Single and paired replacements in a nanobody against a prolyl hydroxylase family protein

The target is a prolyl hydroxylase family protein from Sphingomonadales, and the sequence shown may be one domain of it.

Target sequence, numbered sequentially: MVAAVDSRIAELLGLPLNLSEPLQGQRYAPGQEFKPHTDTFEPGGAAYFEHCAEAGQRTWTAMIYLNRPEDGGATRFKLIGKTVQPETGKLLAWNNLLPNGSPNPATLHQGMKVRRGTKYILTKWFRERSAG

Starting nanobody, numbered the same way: QVQLVESGGGLVQAGGSLRLSCTASGRTSGIHIMAWFRQAPGKERDRVSAIGRRSGITWYHDSVKGRFTISRDNAKNTVYLQMNSLKPEDTAVYYCAAREPNYASNNPEYKYWGQGTQVTVSS

The two are predicted to dock like this:
Amino acid sequence: MVAAVDSRIAELLGLPLNLSEPLQGQRYAPGQEFKPHTDTFEPGGAAYFEHCAEAGQRTWTAMIYLNRPEDGGATRFKLIGKTVQPETGKLLAWNNLLPNGSPNPATLHQGMKVRRGTKYILTKWFRERSAG
Amino acid sequence: QVQLVESGGGLVQAGGSLRLSCTASGRTSGIHIMAWFRQAPGKERDRVSAIGRRSGITWYHDSVKGRFTISRDNAKNTVYLQMNSLKPEDTAVYYCAAREPNYASNNPEYKYWGQGTQVTVSS
């Protein structure tokens, strides 16, 4: 199942699978959220070497909602004012970089609080280079 | 499953130079970053320098910039630390360390450690 999901995401985005991080799953219980952030590592920041030295910066994010919680759990892109509601099997994808290769601030987003039920998602990050 | 072996430590006069080597063996294909740490008596262990195994991109602690150079020889699975203009405060046990990618953590943890090699810089 993981390999089929990996291959499907890479195919849909037109990206080599060997540029990707391992597929990750996240679970949000009632009351849980993910505060506003971008998926990129800030150039010159403390974490940049640790995360980007080998594979480079994150390019694309693909997120799959595995379910719809009873209440809450939307993904909000704060600067562009777009809110995406969870729906079983929905793929949400975005390019974290501007055309010049720098981080795209429009991708600032948050996982809004789950108010009832549980939210399950899969996340796939792609990188500039293969890290092996 | 990965073993790291340091060499090259010793006693040196202030202003002198030493070259440390660290050779990795075993299942090294998953190694992402190799680094040198040091620990002086009574102090915490600090990272001195690091290098991306495939990229060759380097990192240096401010206290050693311009004096220390990290490099690699991937054919030999070896990293080096060239230490120039040594000072008594550089006296410490130097450890080679290596880590795999950690995509889920902001606290990167080095999984593999060598035994350490003593560097002593006398006045």

Every structure and every binding outcome described here is computed by a model, and none is a laboratory result.

1. The first mutant carries two replacements in CDR3, Y to F at position 103 and Y to R at position 110. It is expected to be a weaker binder than the starting design, which remains the best design so far. In that design, Y103 packs against the target's E21 and P22, while Y110 only grazes the target's E50. The mutant's interface is not modelled reliably enough to compare contacts. Phenylalanine lacks tyrosine's hydroxyl and arginine brings a positive charge, but which change matters cannot be told.

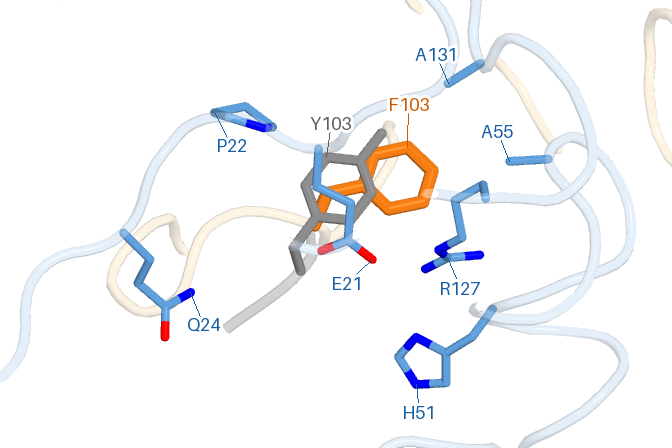
Y103F in close-up, with the old side chain gray, the new one orange and target residues, including E21, P22 and R127, blue. Here and below, any dashes link polar atoms that lie close in one sampled model; the description keeps to bonds found in a majority of the models.

2. The next mutant has one replacement in CDR3, A to N at position 104. It scores level with the best design so far, which is kept. A104 makes only slight contact with the target's Q24, whereas N104 hydrogen-bonds to it. The polar amide of asparagine suits the polar glutamine, yet the added bond brings no predicted gain. Perhaps it merely replaces contacts with water.

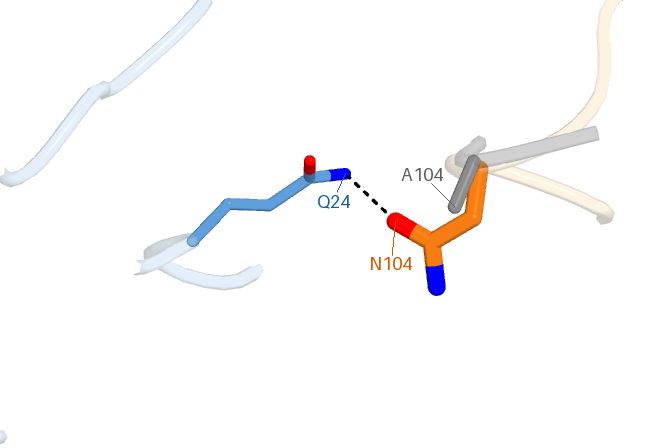
A104N in close-up, beside the target's Q24.

3. Here the replacements are I to Y at position 33, in CDR1, and P to R at position 108, in CDR3. The modelled interface deteriorates, and neither is carried forward. I33 packs on F49 and E50 of the target's helix, and P108 lies at the edge of E50. No dependable placement emerges for either new side chain. Tyrosine is much bulkier than isoleucine and may not fit the same space, though the arginine could equally be at fault.

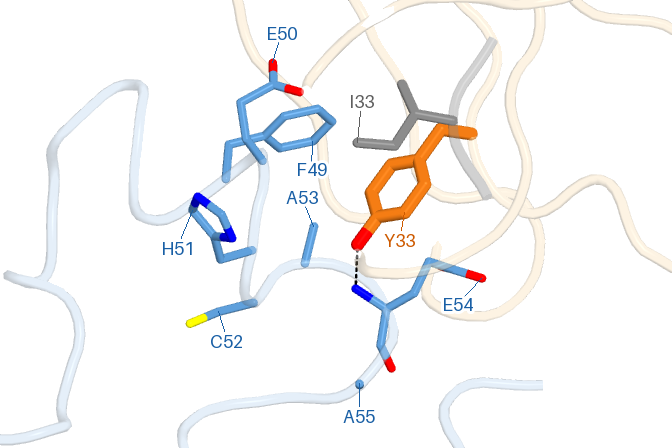
I33Y in close-up, with the target's F49, E50 and E54 among the residues drawn.

4. This mutant combines S to T at position 55, in CDR2, with Y to R at position 110, in CDR3. No clear change is predicted, and the best design so far stands. T55 keeps every contact of S55: its side chain bonds to E54 and to the backbone of A53 on the target, and its own backbone also bonds to E54. The likely reason is that threonine retains serine's hydroxyl. R110 loses the slight touch on E50. Nearby, the side chain of R99 gives up a bond to E50's backbone but packs on that residue, and R54 gains a bond to the backbone of the target's S130.

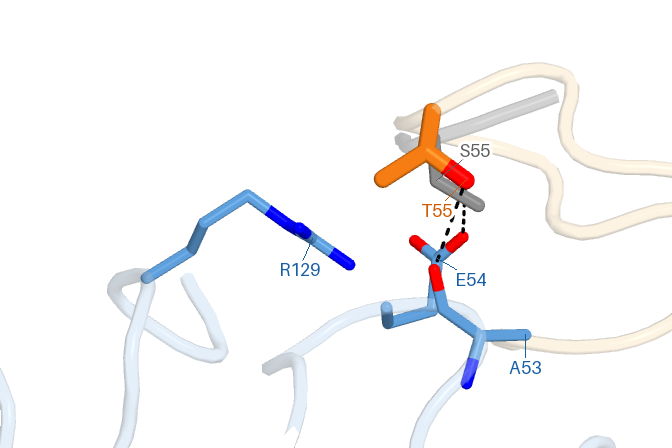
S55T in close-up, with the target's A53, E54 and R129.

5. The replacements are H to R at position 32, in CDR1, and I to Y at position 57, in CDR2. The mutant is expected to bind about as well as the best design so far, which is not updated. R32 still packs on the target's E54, as H32 does. Y57 keeps the packing of I57 on F49 and A53 and extends it to Y48, as a larger aromatic side chain plausibly can. Y103 and N106 gain bonds to the target's A131 backbone and H51, while R99 loses its bond to E50's backbone. The gains and the loss may offset each other.

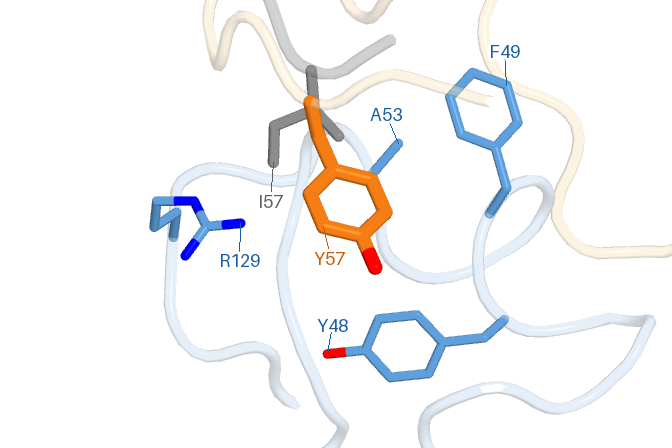
I57Y in close-up, with the target's Y48, F49, A53 and R129.

6. In this mutant, I to D at position 33 in CDR1 is paired with S to T at position 105 in CDR3. It scores below the best design so far, so both are dropped. I33 packs on the target's F49 and E50, and S105 lightly touches H51. The model cannot place the altered interface with confidence. A plausible cause is aspartate's negative charge, which is a poor match for the hydrophobic F49 and would be repelled by E50. The pairing leaves the share of S105T unknown.

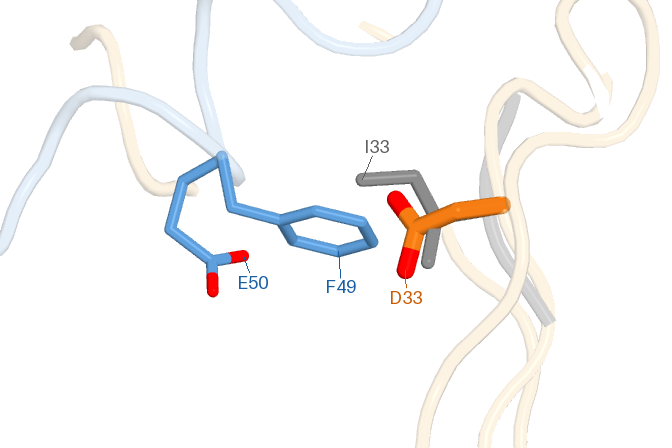
I33D laid onto the earlier design's pose, with the target's F49 and E50.

7. I to T at position 57, in CDR2, comes with N to S at position 102, in CDR3. The modelled interface neither improves nor deteriorates, and the best design so far is retained. T57 packs on the target's F49 and A53 just as I57 does, and its side chain adds a bond to A53's backbone. S102 brushes H51, where N102 has no lasting contact. The new hydroxyl at position 57 may compensate for the hydrophobic surface given up.

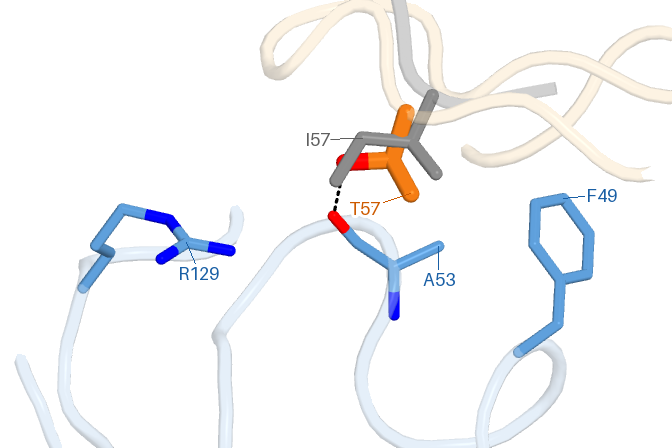
I57T in close-up, with the target's F49, A53 and R129.

8. The replacements are A to V at position 50, in CDR2, and S to A at position 105, in CDR3. A weaker binder is predicted, and neither enters the best design so far. A50 packs on the target's F49, and S105 makes marginal contact with H51. Neither new contact can be read from the uncertain model. Valine is larger than alanine and may crowd F49, but the pair does not isolate that effect.

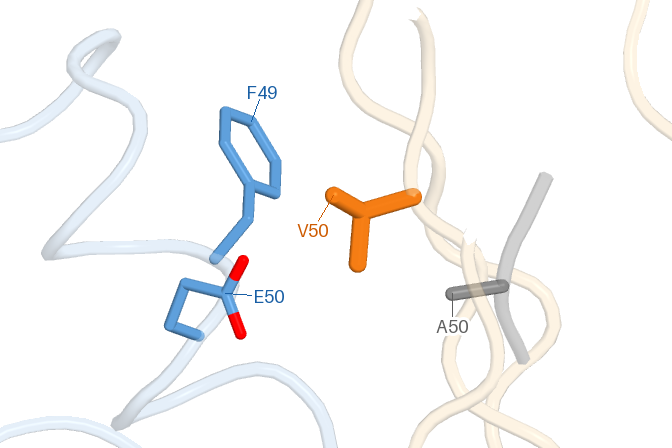
A50V in close-up, with the target's F49 and E50.

9. A single replacement, T to N at position 58 in CDR2, defines this mutant. It is predicted to match the best design so far, which does not change. T58 and N58 alike just reach the target's F49. Elsewhere, Y103 comes to pack on R127 and N106 bonds to H51, without any predicted benefit. A side chain with so slight a contact probably has little influence here.

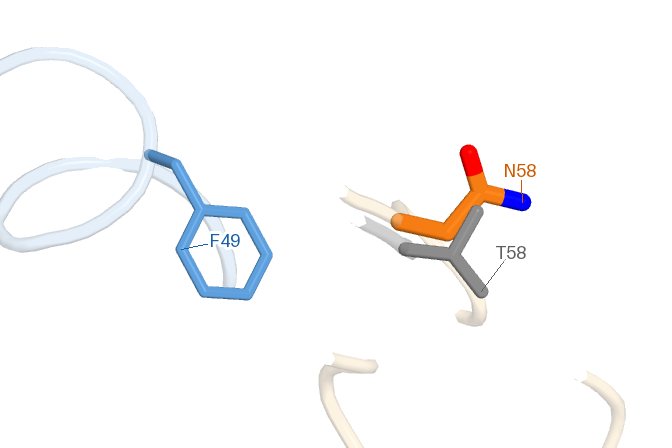
T58N in close-up, beside the target's F49.

10. Two neighbours in CDR2 change together, G to R at position 52 and R to Y at position 53. The mutant scores below the best design so far, and both original residues stay. G52 lies lightly against the target's F49 and E54, and R53 bonds to E54 through its backbone. The new arrangement is too uncertain to interpret. Glycine has almost no side chain, so a long arginine in its place may not fit, but the tyrosine may contribute as well.

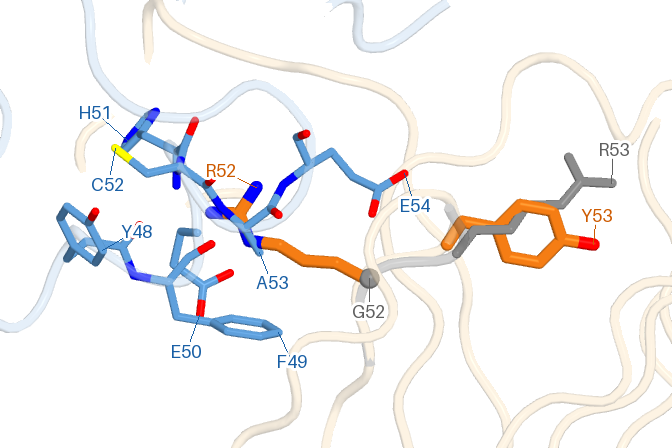
G52R and R53Y laid onto the earlier design's pose, with the target's F49, E50 and E54 among the residues drawn.

11. This mutant has one replacement, P to L at position 101 in CDR3. It is expected to be a stronger binder, and L101 is carried forward in the new best design so far. P101 has no lasting contact with the target, while L101 packs on E54 and A131. The larger, flexible hydrophobic side chain probably covers surface that proline leaves open. H32 and N106 also gain bonds to the target's E54 and H51, although R99 loses its bond to E50's backbone.

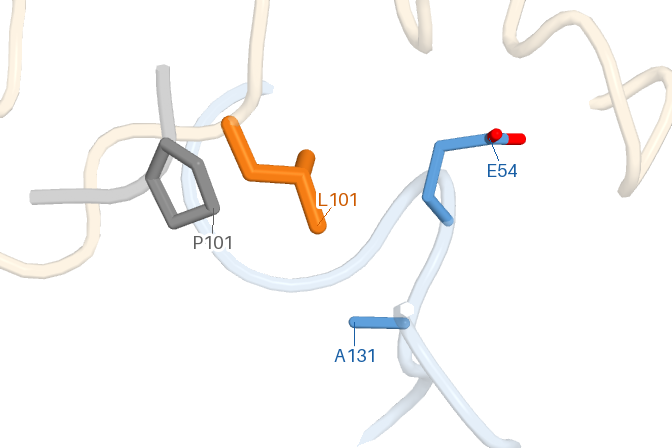
P101L in close-up, with the target's E54 and A131.

12. Added to L101 are R to L at position 53, in CDR2, and S to A at position 105, in CDR3. The modelled interface improves again, and both replacements are carried forward. The contacts do not explain why. L53 touches the target's E54 as slightly as R53 does, and A105 touches H51 as slightly as S105. Meanwhile L101 loses its packing on A131, N106 its bond to H51, and P108 its packing on E50. The gain belongs to the pair, with no way to divide it.

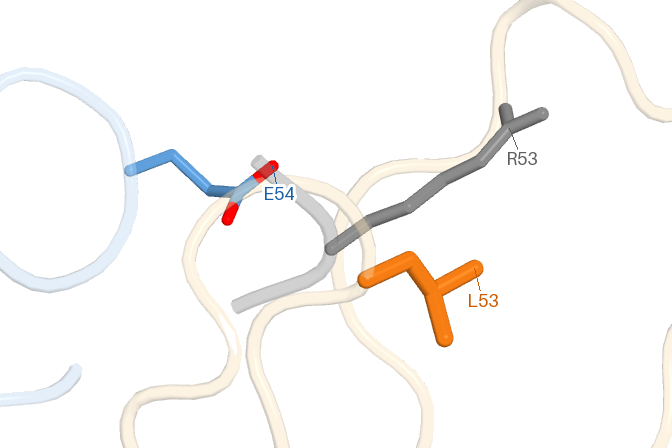
R53L in close-up, beside the target's E54.

13. The replacements are S to A at position 55, in CDR2, and P to R at position 108, in CDR3. This mutant scores below the best design so far, which stays as it is. A55 keeps the backbone bond to the target's E54 but loses the side-chain bonds to E54 and to A53's backbone, since alanine has no hydroxyl. R108 packs on E50, an apparently favourable pairing of opposite charges, and L101 packs on A131. The lost serine bonds may outweigh these gains, though the arginine is not cleared of blame.

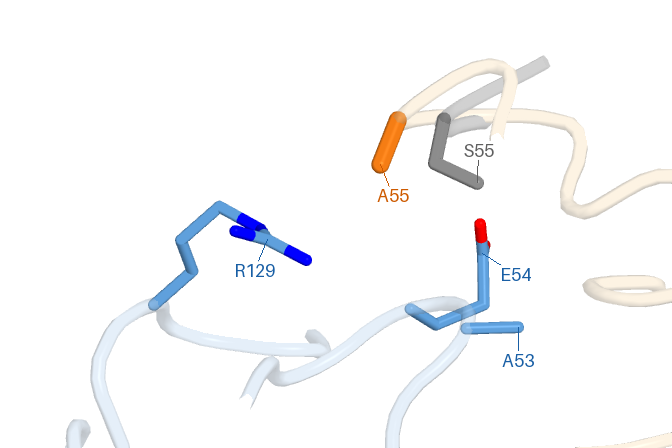
S55A in close-up, with the target's A53, E54 and R129.

14. Adjacent CDR3 residues change here, N to S at position 107 and P to T at position 108. The mutant is expected to be a stronger binder, and S107 and T108 join the best design so far. Neither N107 nor S107 holds a lasting contact. T108, however, packs on the target's E50 and H51, where P108 only skims E50. Around them, R47 packs on E50, W59 packs on A46, and Y103 forms a backbone bond to Q24. Threonine's better contact is a likely contributor, but S107 was not tested apart from it.

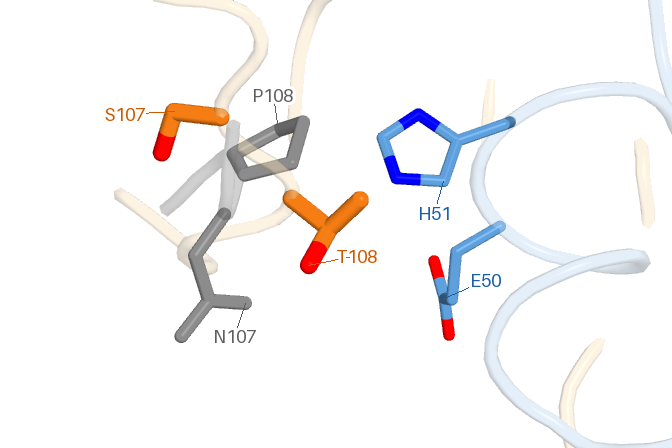
P108T and N107S in close-up, with the target's E50 and H51.

15. In CDR3, L to P at position 101 restores the starting residue, and A to L at position 104 accompanies it. The modelled interface deteriorates, so L101 and A104 are kept. P101 loses the light contact that L101 makes with the target's E54 and A131, while L104 touches Q24 no more than A104 does. H32 also loses its bond to E54 and its packing on A131, and R47 its packing on E50. New contacts from S107 to H51 and from T108 to A47 do not make up for this. Losing leucine's hydrophobic reach is a plausible cause.

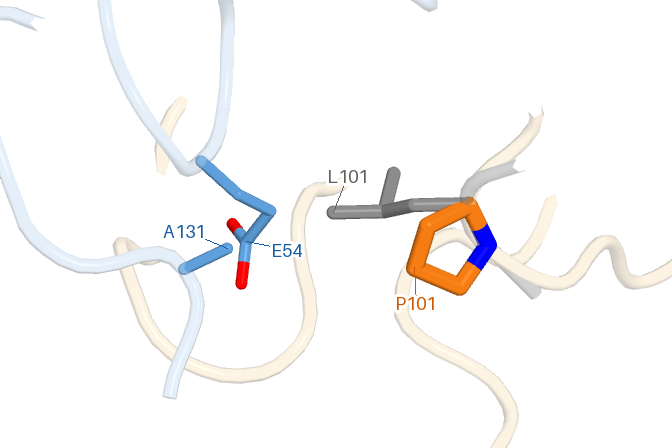
L101P in close-up, with the target's E54 and A131.

16. H to R at position 32, in CDR1, is joined by T to S at position 108, in CDR3. A weaker binder is predicted, and the best design so far keeps H32 and T108. R32 still packs on the target's E54 and bonds to A131's backbone, but the side-chain bond to E54 and the packing on A131 disappear. S108 packs on A47 and E50 and no longer on H51, perhaps because serine lacks threonine's methyl group. R54, W59 and Y103 each lose a contact too, so the decline has no single source.

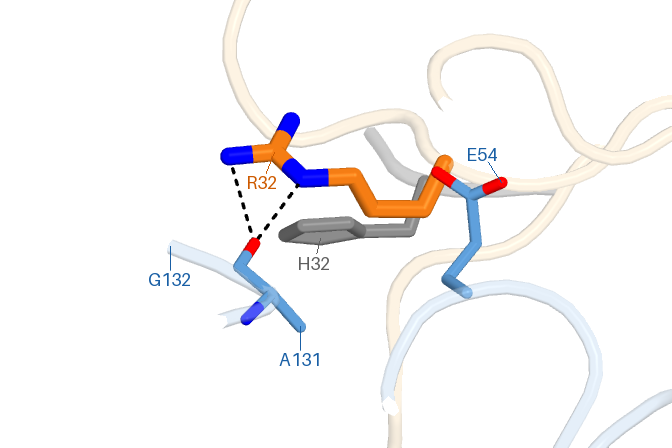
H32R in close-up, with the target's E54, A131 and G132.

17. Both replacements fall in CDR2, L to F at position 53 and S to V at position 55. The mutant scores far below the best design so far, and neither is adopted. L53 bonds to the target's E54 through its backbone, and S55 bonds to E54 and to A53's backbone. The model offers no trustworthy picture of what takes their place. Valine cannot supply serine's hydrogen bonds, which probably hurts, while the bulk of phenylalanine may add to the damage.

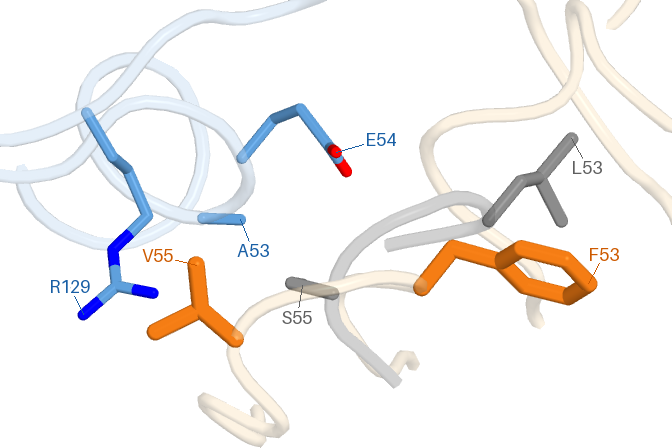
S55V and L53F in close-up, with the target's A53, E54 and R129.

The overall best design is the one reached with mutant 14. It carries R53L, P101L, S105A, N107S and P108T, and it is predicted to be a far stronger binder than the starting nanobody, with moderate confidence in its modelled interface.

Best design: QVQLVESGGGLVQAGGSLRLSCTASGRTSGIHIMAWFRQAPGKERDRVSAIGLRSGITWYHDSVKGRFTISRDNAKNTVYLQMNSLKPEDTAVYYCAARELNYAANSTEYKYWGQGTQVTVSS

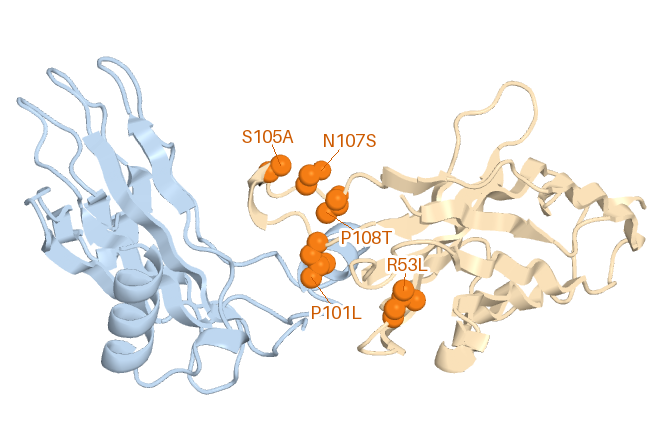
The whole complex, with the target pale blue, the binder pale orange and the side chains that differ from the start shown as orange spheres.

What this target wants from a binder, as far as the predictions go, is a close fit around F49, E50 and E54. Binder position 33 favors isoleucine against F49 and E50: tyrosine and aspartate both accompany weaker predictions, each with a partner. Position 50 seems to favor small alanine, though valine was tried only once, in a pair. Position 57 is more tolerant, since isoleucine, tyrosine and threonine all keep the packing on F49 and A53.

Near E54 and A53, position 55 favors a small side chain with a hydroxyl. Threonine holds the predicted level, while alanine and valine fall in pairs that lose these bonds or leave them unresolved. Position 53 accepts leucine, and aromatic residues there are best avoided, though they too were tested only in pairs. Histidine at position 32 is the safer choice, as arginine is neutral in one pair and unfavorable in another.

In CDR3, leucine at position 101 has the clearest support, because it improves the prediction on its own. Threonine at position 108 fits E50 and H51, whereas arginine there appears only in weaker mutants. R47 and R99 form salt bridges with E50, so their positive charges look worth keeping, although neither was replaced. Polar additions at the edge, such as asparagine at position 104 or 58, bring no predicted gain. The predictions favor preserving the hydrophobic and hydroxyl contacts at the center before adding bulk or new hydrogen bonds around it.